Biochemist: The target is the pilus assembly protein PilZ from an unclassified Methylobacterium, possibly just one domain of it: MIERKATTRHPMVVPALCLRRDGSEFHAVTVDISSEGLRLRSATLPTVEERLICNIRGIGAAQVSVVWVGNCDFTVRIFGKAPSPGEVARRFIELARRQAKLSDVVRVHKRIVPERTAVEVVLANGRRVPAQILNLSASGVALALDNPPAVGEVILVGRRQAMVARRIERGIGAAFLEPLDDTAISEHTAL

The starting design is a 65-residue minibinder: SSEEERQAFLSELSTTRQQRNNAIDTLNDMVDNDDDLDEEELAMQMQYIQQLFQRIEQIIQDYYQ

Structure prediction before any mutation:
Amino acid sequence: MIERKATTRHPMVVPALCLRRDGSEFHAVTVDISSEGLRLRSATLPTVEERLICNIRGIGAAQVSVVWVGNCDFTVRIFGKAPSPGEVARRFIELARRQAKLSDVVRVHKRIVPERTAVEVVLANGRRVPAQILNLSASGVALALDNPPAVGEVILVGRRQAMVARRIERGIGAAFLEPLDDTAISEHTAL
Amino acid sequence: SSEEERQAFLSELSTTRQQRNNAIDTLNDMVDNDDDLDEEELAMQMQYIQQLFQRIEQIIQDYYQ
């Protein structure tokens, strides 16, 4: 048996918009970056060797090629010279460091069920849909809604921008792009 | 009206997305068909594409506040 060396992975979770050569686009969310590449989660999956342009929030647009595809995720390698793979990695490290500093201030947040559960969601295409808050914390919200948006889509939940992080049985879990003030989270909180 | 505002928003968004997609097509053609591609030309095209992504985000933000 050959012992495999563990690959160091740097978590970073930000929305991305991926464009295919046929002009179609799909939403994704980054998961981590390592020497094997950048891993993204999405409902739409590209094909191995496909080239994409991915606009990654906080990083910018990058040329990538798909090196692996799973059931709900895929891995890309950044190629090209503007930005170069090294330049993209530096931008990831800077963003990850900023996220880690914010996380050091923010504790693990309790999830609560607010008194007012009805909320309006604005989808990326501008459609307004009603939703119900299943639970809420400083970092995110679980929502019940019909025809849920895709993982990686940036939506407006009431007055707050959030990224769809996962699908759940009757809706989504979404992460706020800017965490709420944890000291203000209570059953009286309105979004 | 609110519907007129929504349609104007969707029209501007669609037009700007088309501009981005055309710029990406140009980039892909440059990369696929030019063995002597100038790094400066590539960087300028990527910067233009980045500006179009930013413009799209701005259009969305302006509509929703």

What does the site look like?

Structural biologist: The binder's two helices lie across target strands bearing nonpolar L19, I53 and A61 alongside polar E25, R51, N55 and Q63. Nearby target loops supply R21, F79 and K81. All structures and binding outcomes here are computed, not measured. Each round is compared with the parent, the best design so far.

Biochemist: Is the binder mutation M46->F harmful or helpful?

Structural biologist: Harmful, the prediction suggests. M46, on helix 2, rests against target A61, A62 and Q63, whereas the variant cannot be placed reliably. A rigid ring may not fit where flexible methionine does.

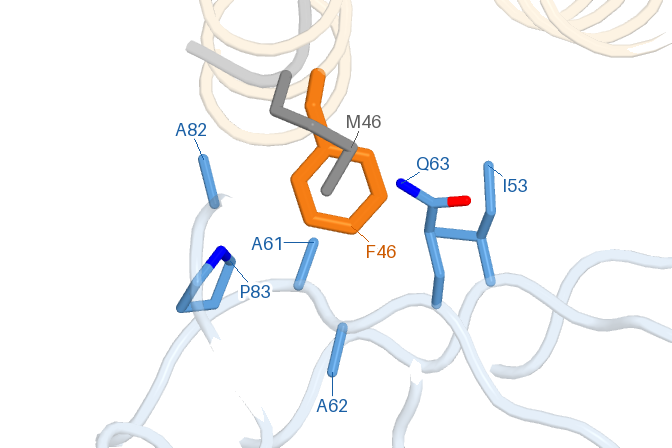
M46->F near target A61, A62 and Q63, with the old side chain gray, the new one orange and target residues blue. Each close-up shows one of several predicted models, with close polar atoms joined by dashes; only those that persist from model to model count as bonds in the text.

Biochemist: Up, down or flat: how does D32->W affect binding?

Structural biologist: Down, as modelled. D32, on helix 1, forms salt bridges with target R21 and R51. Tryptophan adds bulk and removes the charge, which plausibly explains why the variant's position becomes uncertain.

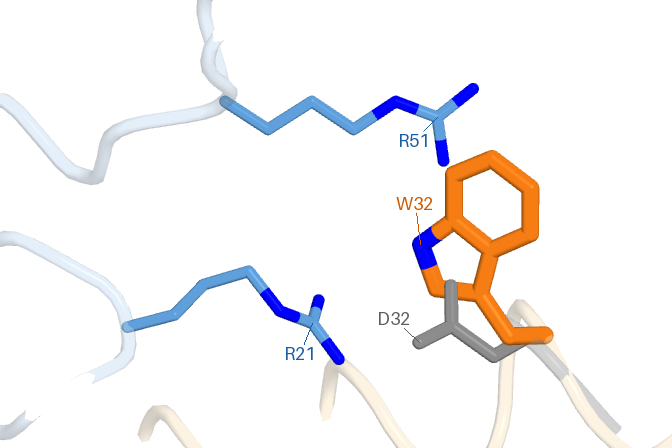
D32->W overlaid on the parent's pose, near target R21 and R51.

Biochemist: Is F53->Y worth synthesizing for tighter binding?

Structural biologist: No, it is predicted to bind worse. F53, on helix 2, nestles among target L19, I53, N55 and A61. Tyrosine yields no dependable arrangement; its hydroxyl may be costly to bury in this mostly nonpolar patch.

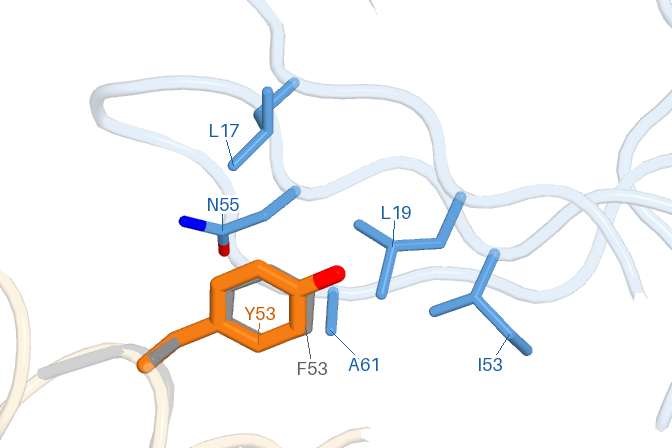
F53->Y overlaid on the parent's pose, near target L19, I53, N55 and A61.

Biochemist: How would you evaluate R20->K?

Structural biologist: Predicted affinity decreases. Binder R20, on helix 1, lies against target L19 and forms a salt bridge with target E25. Lysine keeps the charge, yet no clear binding mode emerges, so arginine's reach or flat guanidinium group may matter.

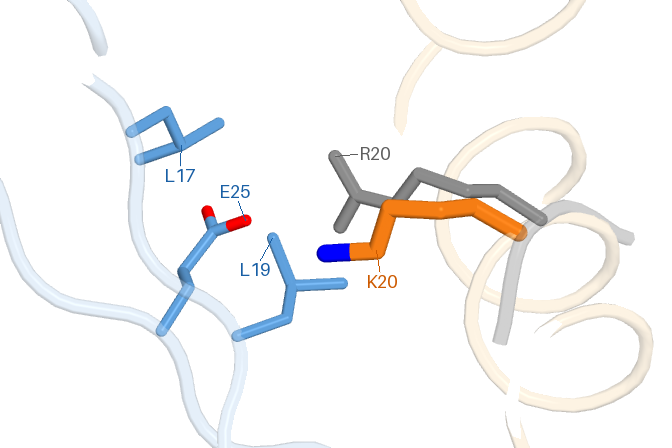
R20->K overlaid on the parent's pose, near target L19 and E25.

Biochemist: What's E57->S likely to do to binding?

Structural biologist: Likely diminish it. Binder E57, on helix 2, pairs with target R57, and with serine the complex is poorly defined. A short, neutral side chain presumably cannot replace that salt bridge.

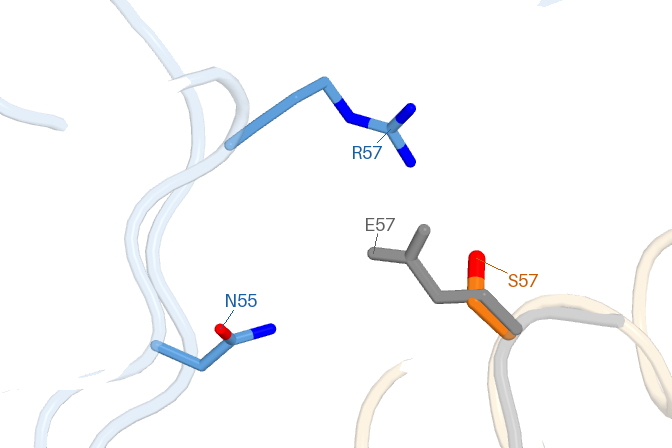
E57->S overlaid on the parent's pose, near target N55 and R57.

Biochemist: Does L42->I hurt or help?

Structural biologist: It is predicted to help, so this variant becomes the parent. Leucine and isoleucine at this helix 2 position both only graze target Q63, so the contacts don't explain the gain.

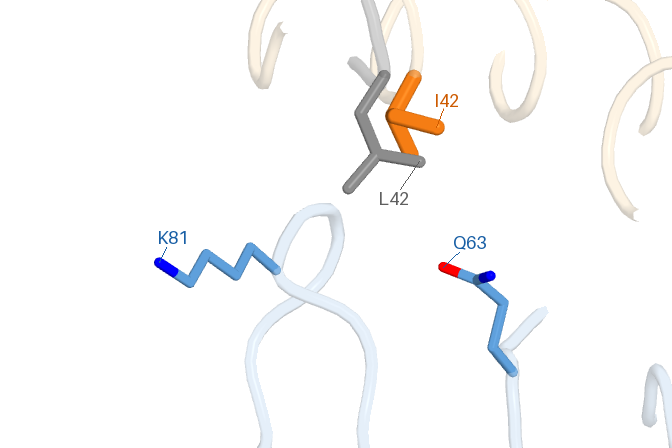
L42->I near target Q63 and K81.

Biochemist: Does R20->Y send binding up, down or nowhere?

Structural biologist: Far down, in the prediction. Arginine's contacts with target L19 and E25 give way to an unsettled interface. Tyrosine could cover a leucine, but offers the glutamate no positive charge.

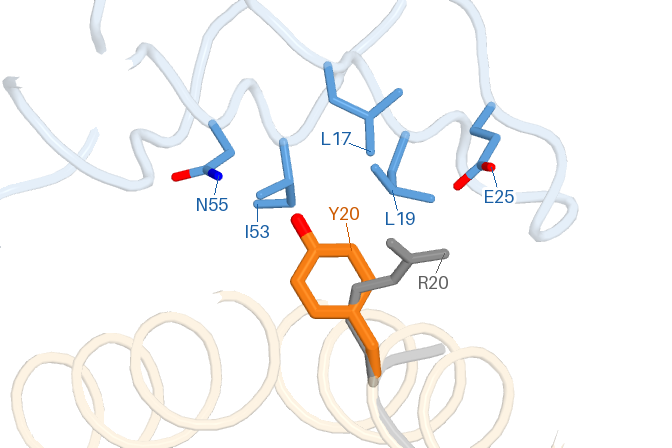
R20->Y overlaid on the parent's pose, near target L19 and E25.

Biochemist: With I42 in place, is M46->F worth making?

Structural biologist: No, it probably binds much worse. Methionine still lies along target A61, A62 and Q63, and the phenylalanine variant again lacks a trustworthy placement. The change at binder position 42 doesn't appear to make room for the ring.

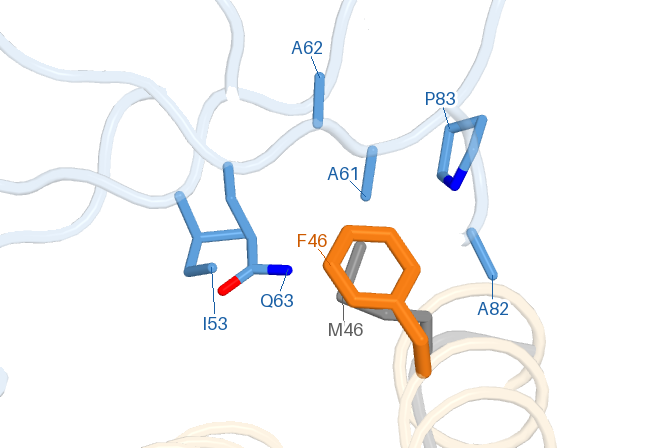
M46->F in the I42 parent, near target A61, A62 and Q63.

Biochemist: What is the effect of N21->L on affinity?

Structural biologist: Computed affinity falls. Binder N21, on helix 1, hydrogen-bonds to the backbone of target G23. Leucine is similar in size but its side chain cannot make that bond, perhaps why the docking becomes doubtful.

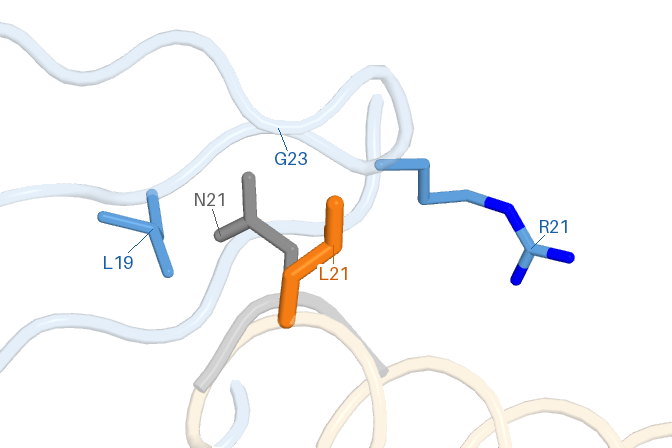
N21->L near target L19, R21 and G23.

Biochemist: What should I expect from I24->F?

Structural biologist: Likely enhanced binding, and it carries forward. On helix 1, isoleucine touches target L19 and I53; phenylalanine keeps those and also reaches target R20, R21 and L52. The ring seems to fill available space. Elsewhere, binder N21 settles against target G23 and binder M46 against target I53, though binder N28 loses its hydrogen bond to target R21.

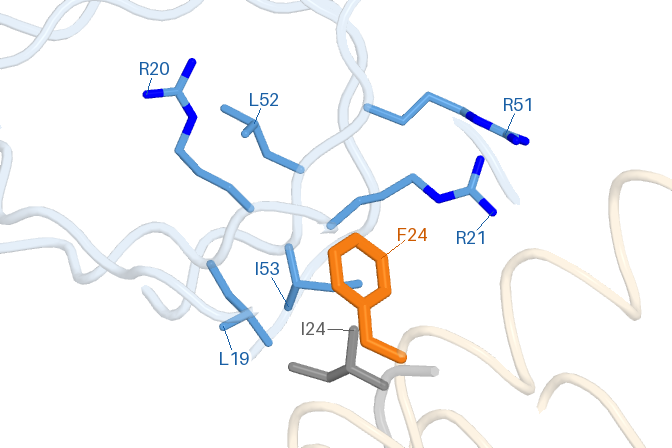
I24->F near target L19, R20, R21, L52 and I53.

Biochemist: Is R20->Q harmful or helpful?

Structural biologist: Very harmful, according to the prediction. Glutamine can hydrogen-bond, but no convincing complex forms to replace arginine's hold on target L19 and E25. Taken with lysine and tyrosine, this suggests the position needs arginine's shape as well as its charge.

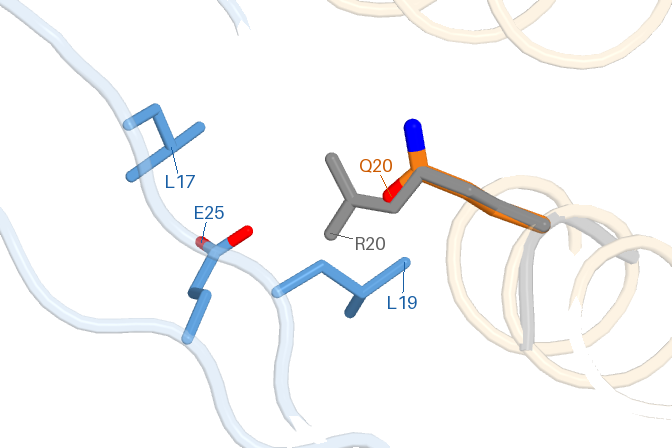
R20->Q overlaid on the parent's pose, near target L19 and E25.

Biochemist: Now that the parent has F24, is M46->F up, down or flat?

Structural biologist: Sharply down, as computed. Methionine now touches target I53 as well as A61, A62 and Q63, while phenylalanine again leaves the placement unresolved. The same result in three backgrounds points to a poor local fit.

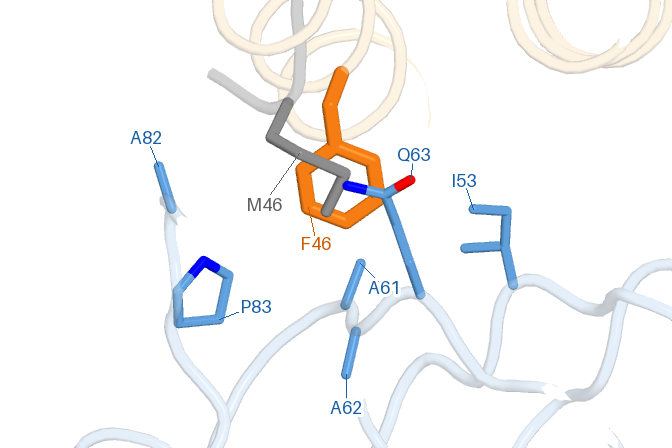
M46->F in the F24 parent, near target I53, A61, A62 and Q63.

Biochemist: Would V31->M be worth synthesizing?

Structural biologist: Yes, it is expected to bind better, and it becomes the parent. Valine, on helix 1, only brushes target R51 and Q63. The longer methionine lies against target R51 and F79, apparently closing a gap. Binder D25 and D29 also gain salt bridges to target R21, and binder N28 a hydrogen bond to target R51, so the benefit may be partly indirect. Binder Q50 and F53 lose contact with target G60 and L17, respectively.

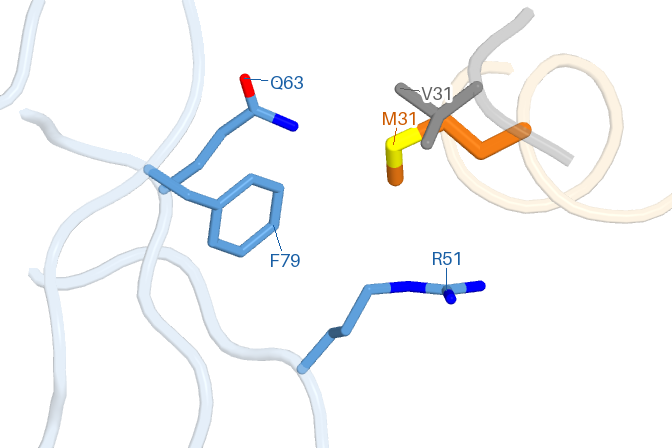
V31->M near target R51, Q63 and F79.

Biochemist: How do you assess A43->I?

Structural biologist: Predicted affinity drops steeply. Either residue at this helix 2 position just skims target A82, and binder M31 loses its packing against target R51. The branched side chain might nudge the helices, but the contacts hardly account for so large a drop.

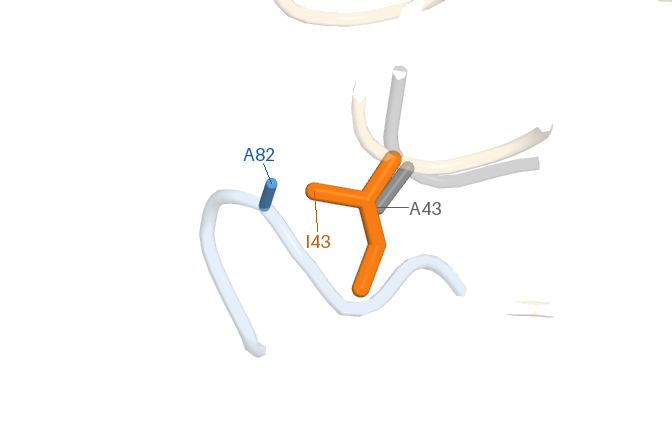
A43->I near target A82.

Biochemist: What's L27->Y likely to do?

Structural biologist: Likely weaken binding a great deal. At this helix 1 position, tyrosine keeps leucine's contact with target Q63 and adds a hydrogen bond to the backbone of target K81, while binder F53 regains target L17. However, binder D25 and D29 lose their salt bridges to target R21, and binder N28 its bond to target R51. The larger ring may shift the helix, costing more than it gains.

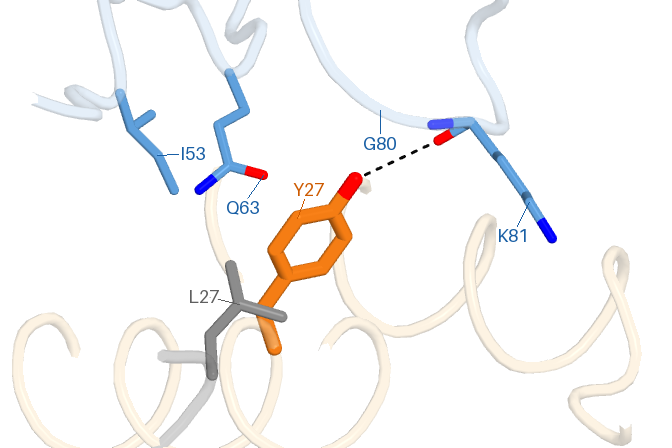
L27->Y near target I53, Q63 and K81.

Biochemist: Which design comes out best overall?

Structural biologist: The one combining L42->I, I24->F and V31->M, predicted to be far better than the start, with a confidently modelled interface: SSEEERQAFLSELSTTRQQRNNAFDTLNDMMDNDDDLDEEEIAMQMQYIQQLFQRIEQIIQDYYQ

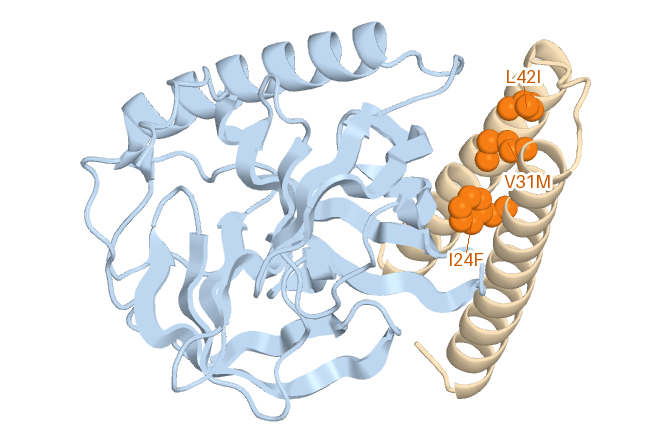
The final complex, with the target pale blue, the binder pale orange and side chains that differ from the start as orange spheres.

Biochemist: So what does this target want from a binder?

Structural biologist: The predictions favor a nonpolar center: binder F24 and F53 over target L19 and I53, flexible M46 along target A61 to Q63, and M31 reaching target R51 and F79. They also prefer isoleucine at binder position 42, for unclear reasons.

Around that center, they favor matched polar partners: binder R20 for target E25, binder N21 for the target G23 backbone, and binder D32 for target R21 and R51, joined by binder D25 and D29 at target R21. Glutamate beats serine at binder position 57, although in the final model it hydrogen-bonds to target N55 instead of pairing with target R57.

They argue against replacing binder R20 even with lysine, removing the polar groups at 21 and 32, or putting tyrosine at 27 or 53, phenylalanine at 46 or isoleucine at 43. Extra bulk appears to pay only where it reaches new target surface and leaves the surrounding salt bridges intact.